Q: What is the target?

A: A DUF2442 domain-containing protein from Eubacteriales, possibly just one domain of it.

Q: Here are the starting sequences.

Target: MYIIDDVAYAEDSRPALRVCGVRPLPNHRLWVRFNDGNAKEVDFTPILNDPAFIPLQDEKVFSRAYLDFNTVVWDDGKIDISPDWLYKNGVTVDSVMPA

Nanobody: QVQLVESGGSLVQPGGSLRLSCAASGRTDSIYAMGWFRQAPGKEREFVAAIRRNRVRPNYADSAKGRFTLSRDNTKNTVYLQMNSLKPDDTAVYYCAASVLGGIITDPGSYSYWGQGTQVTVSS

Predicted starting complex, target first:
Amino acid sequence: MYIIDDVAYAEDSRPALRVCGVRPLPNHRLWVRFNDGNAKEVDFTPILNDPAFIPLQDEKVFSRAYLDFNTVVWDDGKIDISPDWLYKNGVTVDSVMPA
Amino acid sequence: QVQLVESGGSLVQPGGSLRLSCAASGRTDSIYAMGWFRQAPGKEREFVAAIRRNRVRPNYADSAKGRFTLSRDNTKNTVYLQMNSLKPDDTAVYYCAASVLGGIITDPGSYSYWGQGTQVTVSS
């Protein structure tokens, strides 16, 4: 059994993705660890011009990423991003958090 | 691809109630947030209420707090907007919206999919 969107599913589904680690990196990238043990580096450049993410163009805003409700957030929780998007668009990396 | 279908819009008297429904179909597993916006004639589309996948508590616009309640039935991929104590200023087309990426939950730019809208008219 697994849960997506707080709904239990019996088959052909995976557990809801939760972010359990985040570290901002230079050049609008994040290192992210998920509840399945995988870590990804995610490049935000492709979405920085989307209206919802324009504030993240400022590196000072971007670098203050943190976790709230197992989700990456910025700007006092006003901006967030889907864990599924991070997972699908990230490149798998070593699961040890960068220095 | 996600399709959103609203229903429940109607003409009601001031002080009345309505319940709007929005059913999602297609790639519903990709939906991160669902909610409602409204647009009155001559005004910009404005946020009403939305809920994120990983959250229990919805976000509400100030104009909706205390009068409107957003709920979700994940077994049906449906969100509901219960609107009580309706006022003439609530007259608008109400749009269901779904976000895949996230972003700013109150910003229409954060939503990738939109319904056709359902008319709510509050008039004596």

Where is the site?

A: It spans the target's strand from Lys78 to Ile81, the loop around Phe53, and a patch around Asp68 and Phe69. Numbering is sequential along each chain, with no antibody scheme. All structures and outcomes here are a model's predictions, unverified by measurement.

Q: Assume G102Y+G103H were introduced in CDR3. Is binding predicted to drop?

A: Yes, sharply. Binder Gly102 lies near target Ala52 and Phe53, while Gly103 hydrogen-bonds through its backbone to target Asp80. The mutant has no reliable pose, perhaps because two rings cannot fit where the loop runs so close.

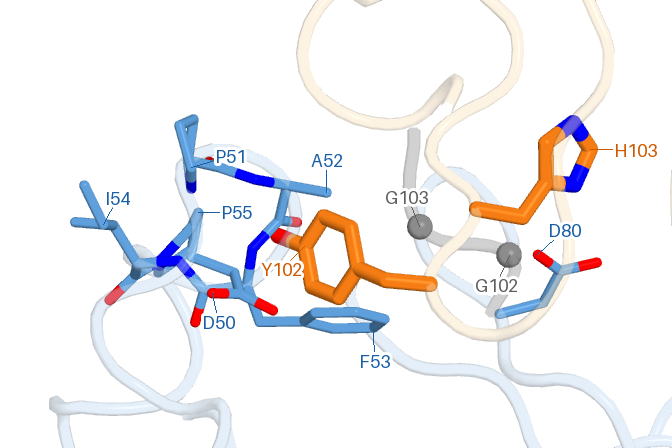
G102Y+G103H overlaid on the earlier pose near target Ala52, Phe53 and Asp80, with old side chains gray, new ones orange and target residues blue. The close-ups each come from a single predicted structure, whose polar contacts are dashed; some don't hold up in repeat predictions, and the text doesn't count them.

Q: Is L101I, also in CDR3, a gain or a loss?

A: A predicted gain, and the new running best. Leucine rests against target Phe53 and Trp85, with a backbone bond to Ser82. Isoleucine keeps these and adds target Ile47 and Ile81 as the pose shifts, though binder Gly103 loses one bond to Asp80. The different branching seems to fill this hydrophobic pocket better.

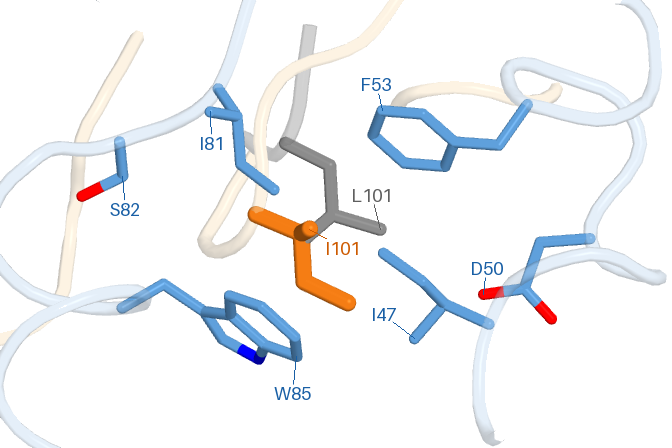
L101I among target Ile47, Phe53, Ile81 and Trp85.

Q: Is D29E+R52V an upgrade or a downgrade?

A: A large predicted downgrade. In CDR2, Arg52 lies against target Asp80 in a salt bridge, which short, neutral valine cannot form. CDR1 position 29 makes little contact either way. The pose moves, and binder Arg55 leaves target Phe69. The lost bridge may contribute, but neither mutation is isolated.

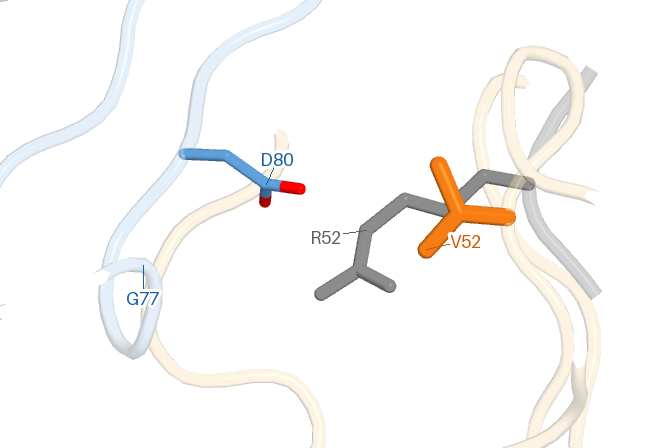
R52V beside target Gly77 and Asp80.

Q: Suppose Y32Q+D107L goes in. Does predicted binding fall?

A: No, it rises, and both mutations are kept. In CDR1, Gln32 retains tyrosine's hydrogen bond to target Asp80 but packs only against Ser82. In CDR3, Leu107 reaches target Pro51, a nonpolar partner, where aspartate had no steady contact. The shifted pose gives binder Ile104 a backbone bond to target Ala52 and separates binder Arg27 from the like-charged target Lys88, while binder Arg53 loses its bridge to Asp84. The credit cannot be divided.

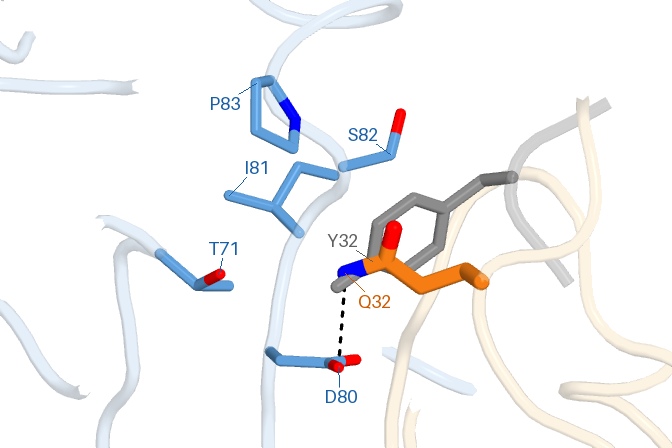
Y32Q near target Asp80, Ile81, Ser82 and Pro83.

Q: Would you call G103Y+G109K a gain or a loss?

A: Seemingly a heavy loss, with no dependable pose predicted. In CDR3, Gly109 only grazes target Ala52, but Gly103 holds its backbone against Asp80. A bulky ring there plausibly obstructs that approach, although the lysine may also matter.

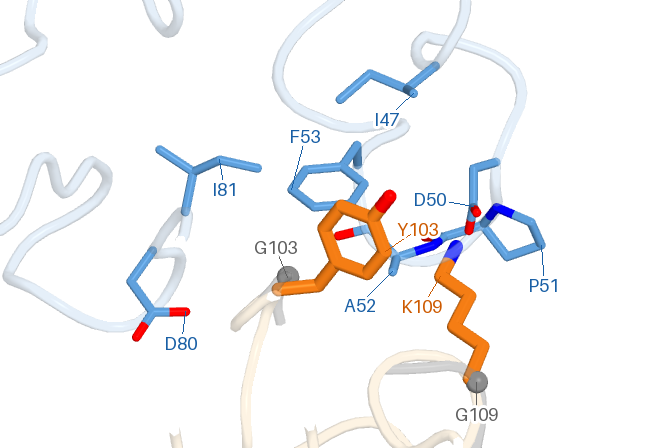
G103Y+G109K overlaid on the earlier pose near target Ala52, Phe53 and Asp80.

Q: Is R55S+I104G a step up or down?

A: A long step down in the prediction. In CDR2, Ser55 loses arginine's bridge to target Asp68 and its contact with Phe69. In CDR3, Gly104 gives up isoleucine's packing against target Ala52, Pro55 and Ile79, along with the backbone bond to Ala52. Binder Leu107 also leaves Pro51. Uncovering that hydrophobic patch is a plausible cause, though not an isolated one.

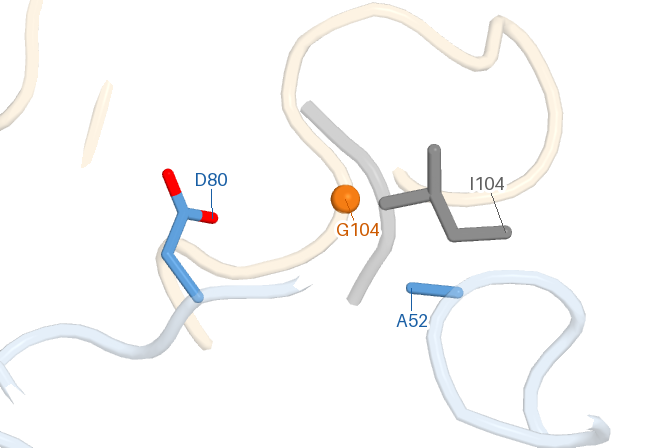
I104G near target Ala52 and Asp80, with the old binder overlaid on the new pose.

Q: With Q32H+V100I, is binding expected to drop?

A: No, it is expected to rise, giving a new running best. His32 keeps the hydrogen bond to target Asp80 and the contact with Ser82, and now packs against Asp80 too. CDR3 position 100 only brushes Ser82 with either side chain. A compact polar ring may suit this spot, but the pose also shifts and both mutations arrive together.

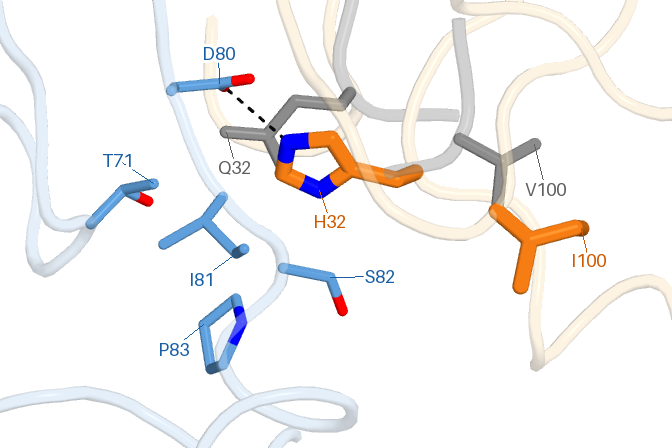
Q32H+V100I near target Asp80, Ile81 and Ser82.

Q: Does R53P in CDR2 gain or lose?

A: Seemingly neither; the prediction is a wash, so it is not kept. Neither side chain contacts the target steadily. Nearby, binder Arg52 gains a bridge to target Asp68 while Arg55 loses its own, and these rearrangements may cancel.

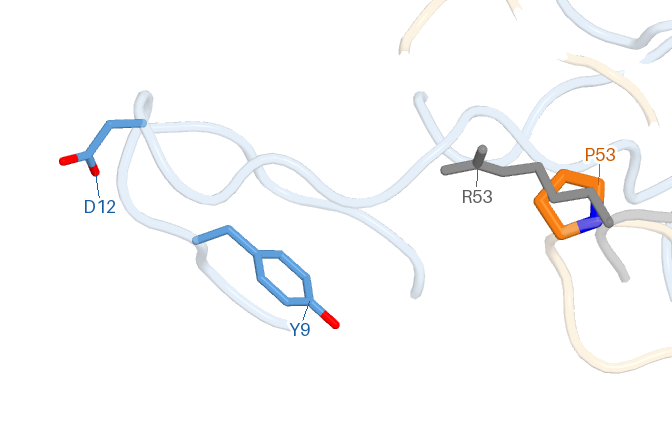
R53P with target Tyr9 and Asp12.

Q: Is R52I+I105W an upgrade or a downgrade?

A: A predicted sideways move, leaving the running best unchanged. Ile52 loses arginine's bridge to target Asp80 and its bond to the Gly77 backbone. In CDR3, Trp105 keeps the backbone pairing with target Lys78, packs against it, and adds bonds to the Gly77 and Lys78 backbone. These may offset the loss, so Arg52 is not indispensable in every setting.

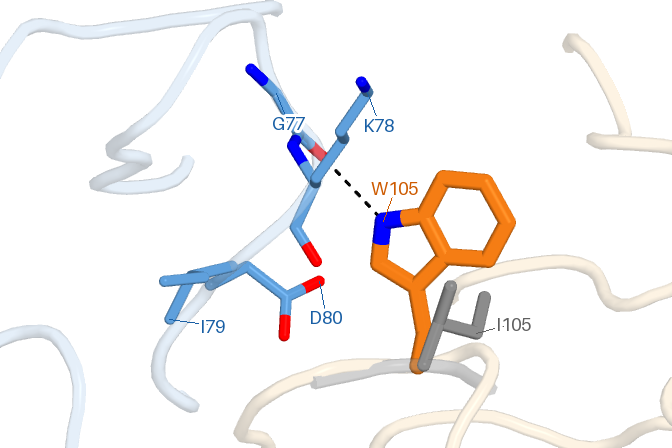
I105W beside target Gly77, Lys78 and Ile79.

Q: Assume D29E+R55Q. Is binding predicted to weaken?

A: No, it is predicted to stay level, and neither mutation is kept. Binder Asp29 by now bridges to target Arg14, and Glu29 does not. Gln55 loses the Asp68 bridge and the Phe69 contact, while binder Leu107 gains target Ala52. These salt bridges may be worth little, as is common where water competes.

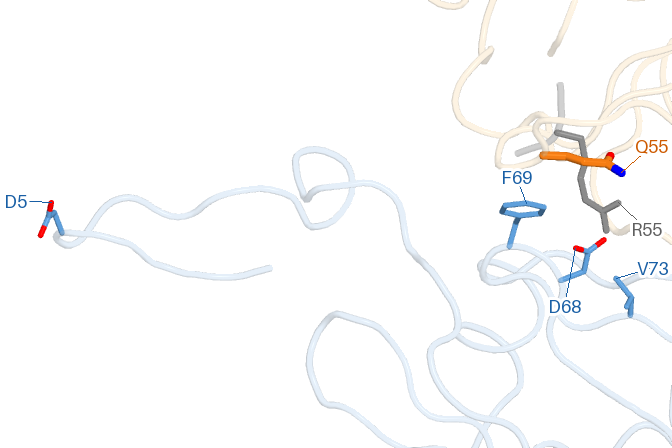
R55Q near target Asp68 and Phe69.

Q: Is G103R+I104P a gain or a loss, in your view?

A: A severe predicted loss, without a credible pose. The original residues make backbone bonds to target Asp80 and Ala52, respectively. Arginine adds bulk, while proline restricts the loop and has no backbone NH to donate. Either could disrupt the pairing.

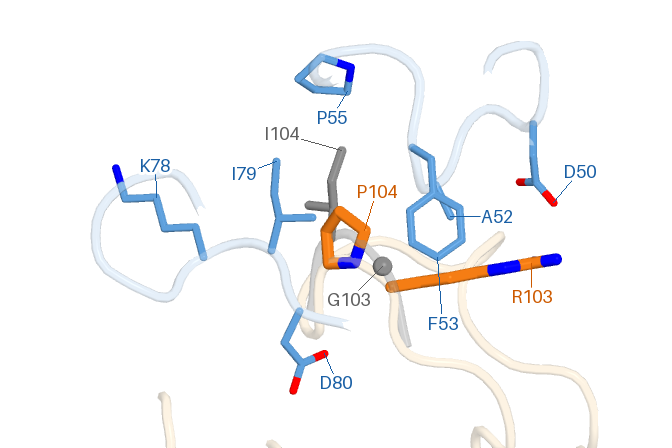
G103R+I104P overlaid on the earlier pose near target Ala52, Pro55, Ile79 and Asp80.

Q: Upgrade or downgrade for H32L+R53M?

A: A predicted downgrade. Leu32 still lies against target Asp80 and Ser82, but its side chain cannot hydrogen-bond. Position 53 stays out of steady contact, and binder Leu107 loses target Pro51. The missing bond to Asp80 is a reasonable suspect.

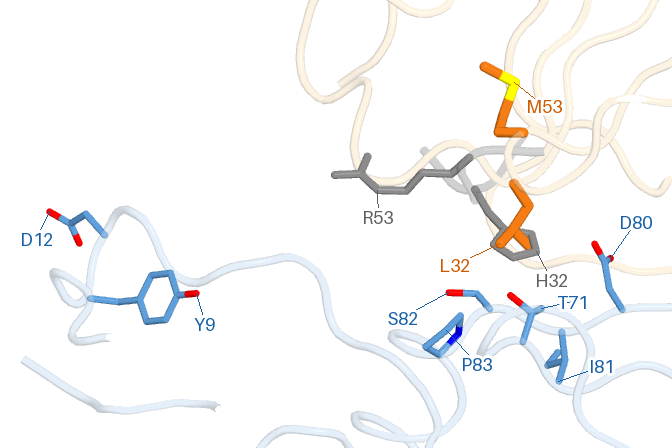
H32L+R53M with target Asp12, Asp80 and Ser82.

Q: If R52G+G103N is introduced, does predicted binding drop?

A: Yes, steeply. Gly52 loses all of arginine's contacts, including those with target Asp80. Asn103 keeps the backbone pairing with Asp80, but the pose shifts, costing binder Ile104 its bond to Ala52 and Leu107 its contact with Pro51. Either mutation could be responsible.

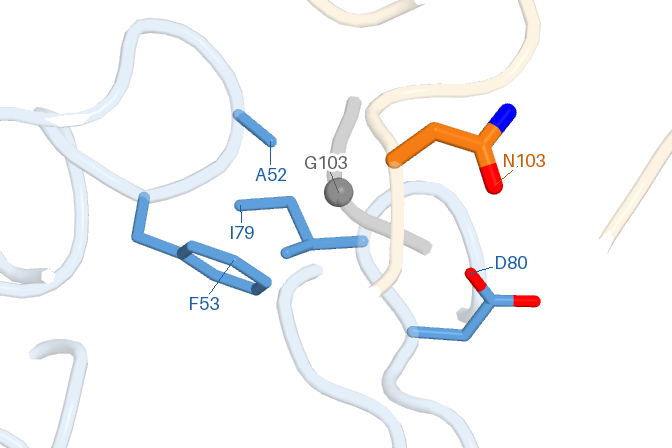
G103N near target Ala52, Phe53, Ile79 and Asp80.

Q: Is R55M+V56F in CDR2 a gain or a loss?

A: Seemingly neither, so the running best stands. Met55 trades the bridge to target Asp68 for packing and stays against Phe69. Phe56 also reaches Phe69, where valine had no steady contact. The added nonpolar contact brings no clear predicted benefit.

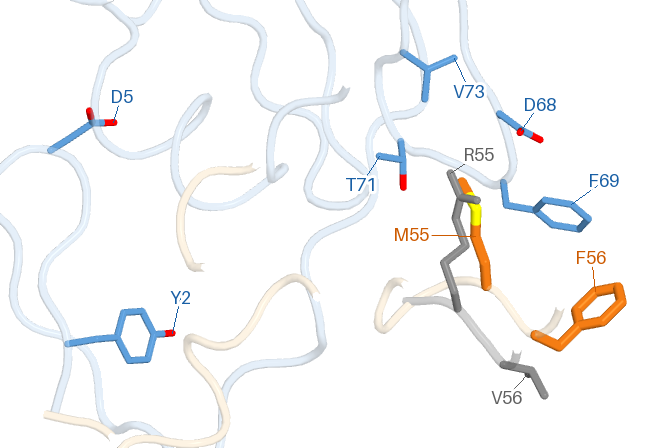
R55M+V56F beside target Asp68 and Phe69.

Q: Is H32L alone an upgrade or a downgrade?

A: A predicted downgrade. Leucine keeps contact with target Ser82 but loses both the bond and the packing with Asp80. This isolates position 32, and suggests that the carboxylate prefers a hydrogen-bond donor there, which tyrosine, glutamine and histidine all supply.

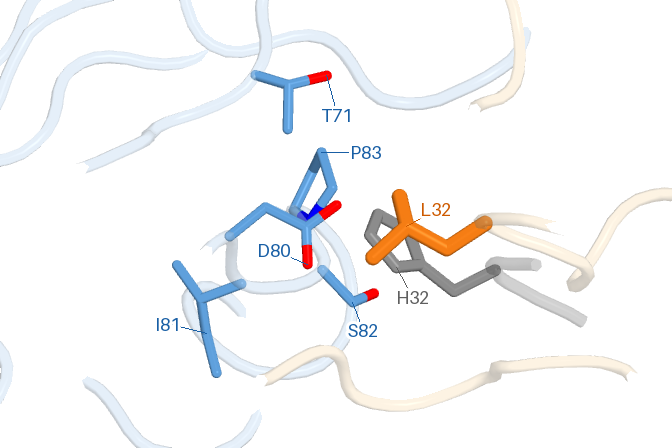
H32L near target Asp80 and Ser82.

Q: Suppose D29A+V56M. Is binding expected to fall?

A: No, it should stay level by the prediction, and neither mutation is kept. Ala29 gives up the bridge to target Arg14, and Met56, like valine, finds no steady partner. That bridge again looks dispensable.

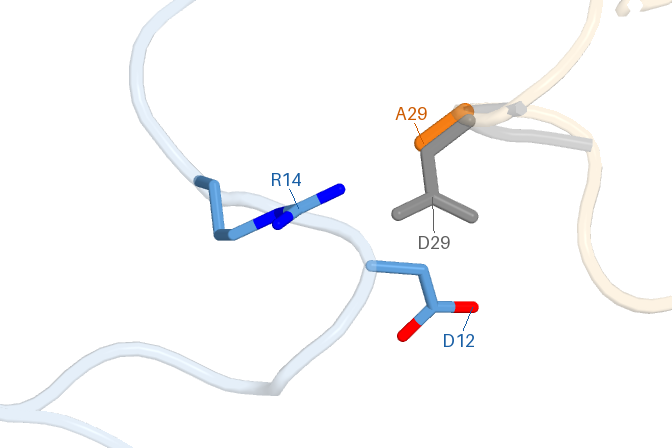
D29A with target Asp12 and Arg14.

Q: Would R55K be a gain or a loss?

A: A predicted wash, also not kept. Lysine retains the charge but loses arginine's contacts with target Asp68 and Phe69. Since this mutation stands alone, those contacts appear to add little.

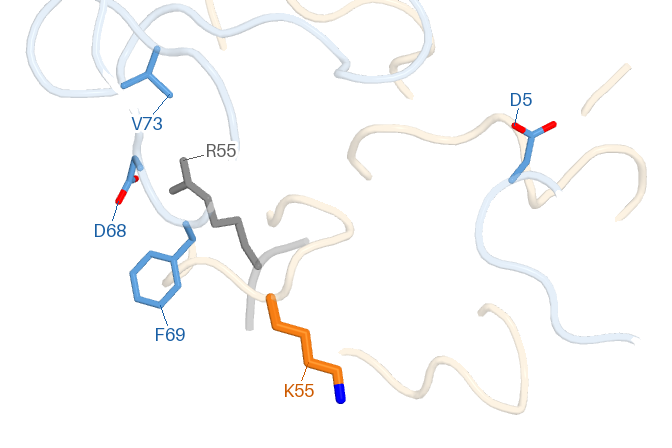
R55K near target Asp68 and Phe69.

Q: Is R55S+V56H an upgrade or a downgrade?

A: A predicted upgrade, and it becomes the running best. Ser55 drops the Asp68 bridge but stays against target Phe69, which His56 now also contacts. Binder Arg52 bridges to Asp68 and packs against Thr71, giving up its Gly77 bond. The smaller serine may make room, but R53P gives Arg52 similar contacts without a gain, so the explanation is incomplete. Serine's tolerance here also points toward I104G in the earlier R55S+I104G loss.

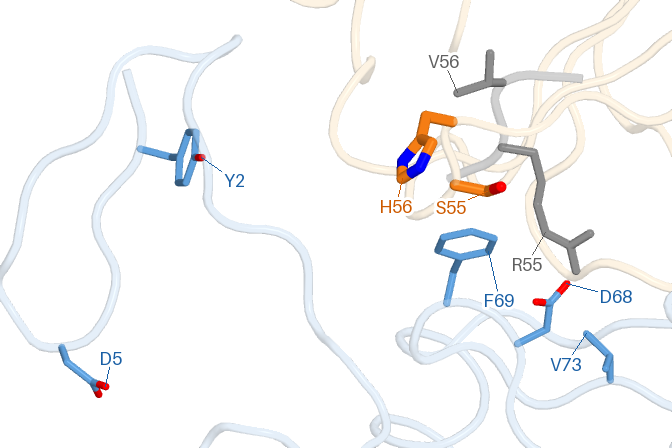
R55S+V56H beside target Asp68 and Phe69.

Q: Which design is best overall?

A: That one, carrying Y32H+R55S+V56H+V100I+L101I+D107L relative to the start. It is predicted to bind far better, with a confidently modelled interface.

Final sequence: QVQLVESGGSLVQPGGSLRLSCAASGRTDSIHAMGWFRQAPGKEREFVAAIRRNSHRPNYADSAKGRFTLSRDNTKNTVYLQMNSLKPDDTAVYYCAASIIGGIITLPGSYSYWGQGTQVTVSS

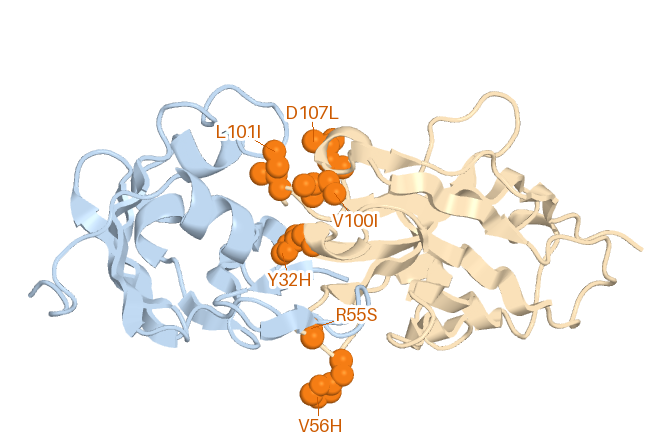
The final complex, with the target pale blue, the binder pale orange and side chains changed from the start as orange spheres.

Q: What does this target want from a binder?

A: The predictions favor a CDR3 whose backbone pairs with target Ser82, Asp80, Ala52 and Lys78 through binder positions 101, 103, 104 and 105. They favor isoleucine at 101 for the Phe53 and Trp85 pocket, glycine at 103, and a hydrophobic side chain at 104 against Pro55 and Ile79. Leucine at 107 covers Pro51.

Around target Asp80, they favor a hydrogen-bond donor such as histidine at binder position 32, and arginine at 52, which can also reach Asp68. Beside target Phe69, Ser55 with His56 is the preferred pair, while binder positions 29 and 53 seem tolerant.

They argue against leucine at 32. Every mutant that replaces Gly103 or Ile104, or puts valine or glycine at 52, is also predicted to bind far worse, though each carries a second mutation.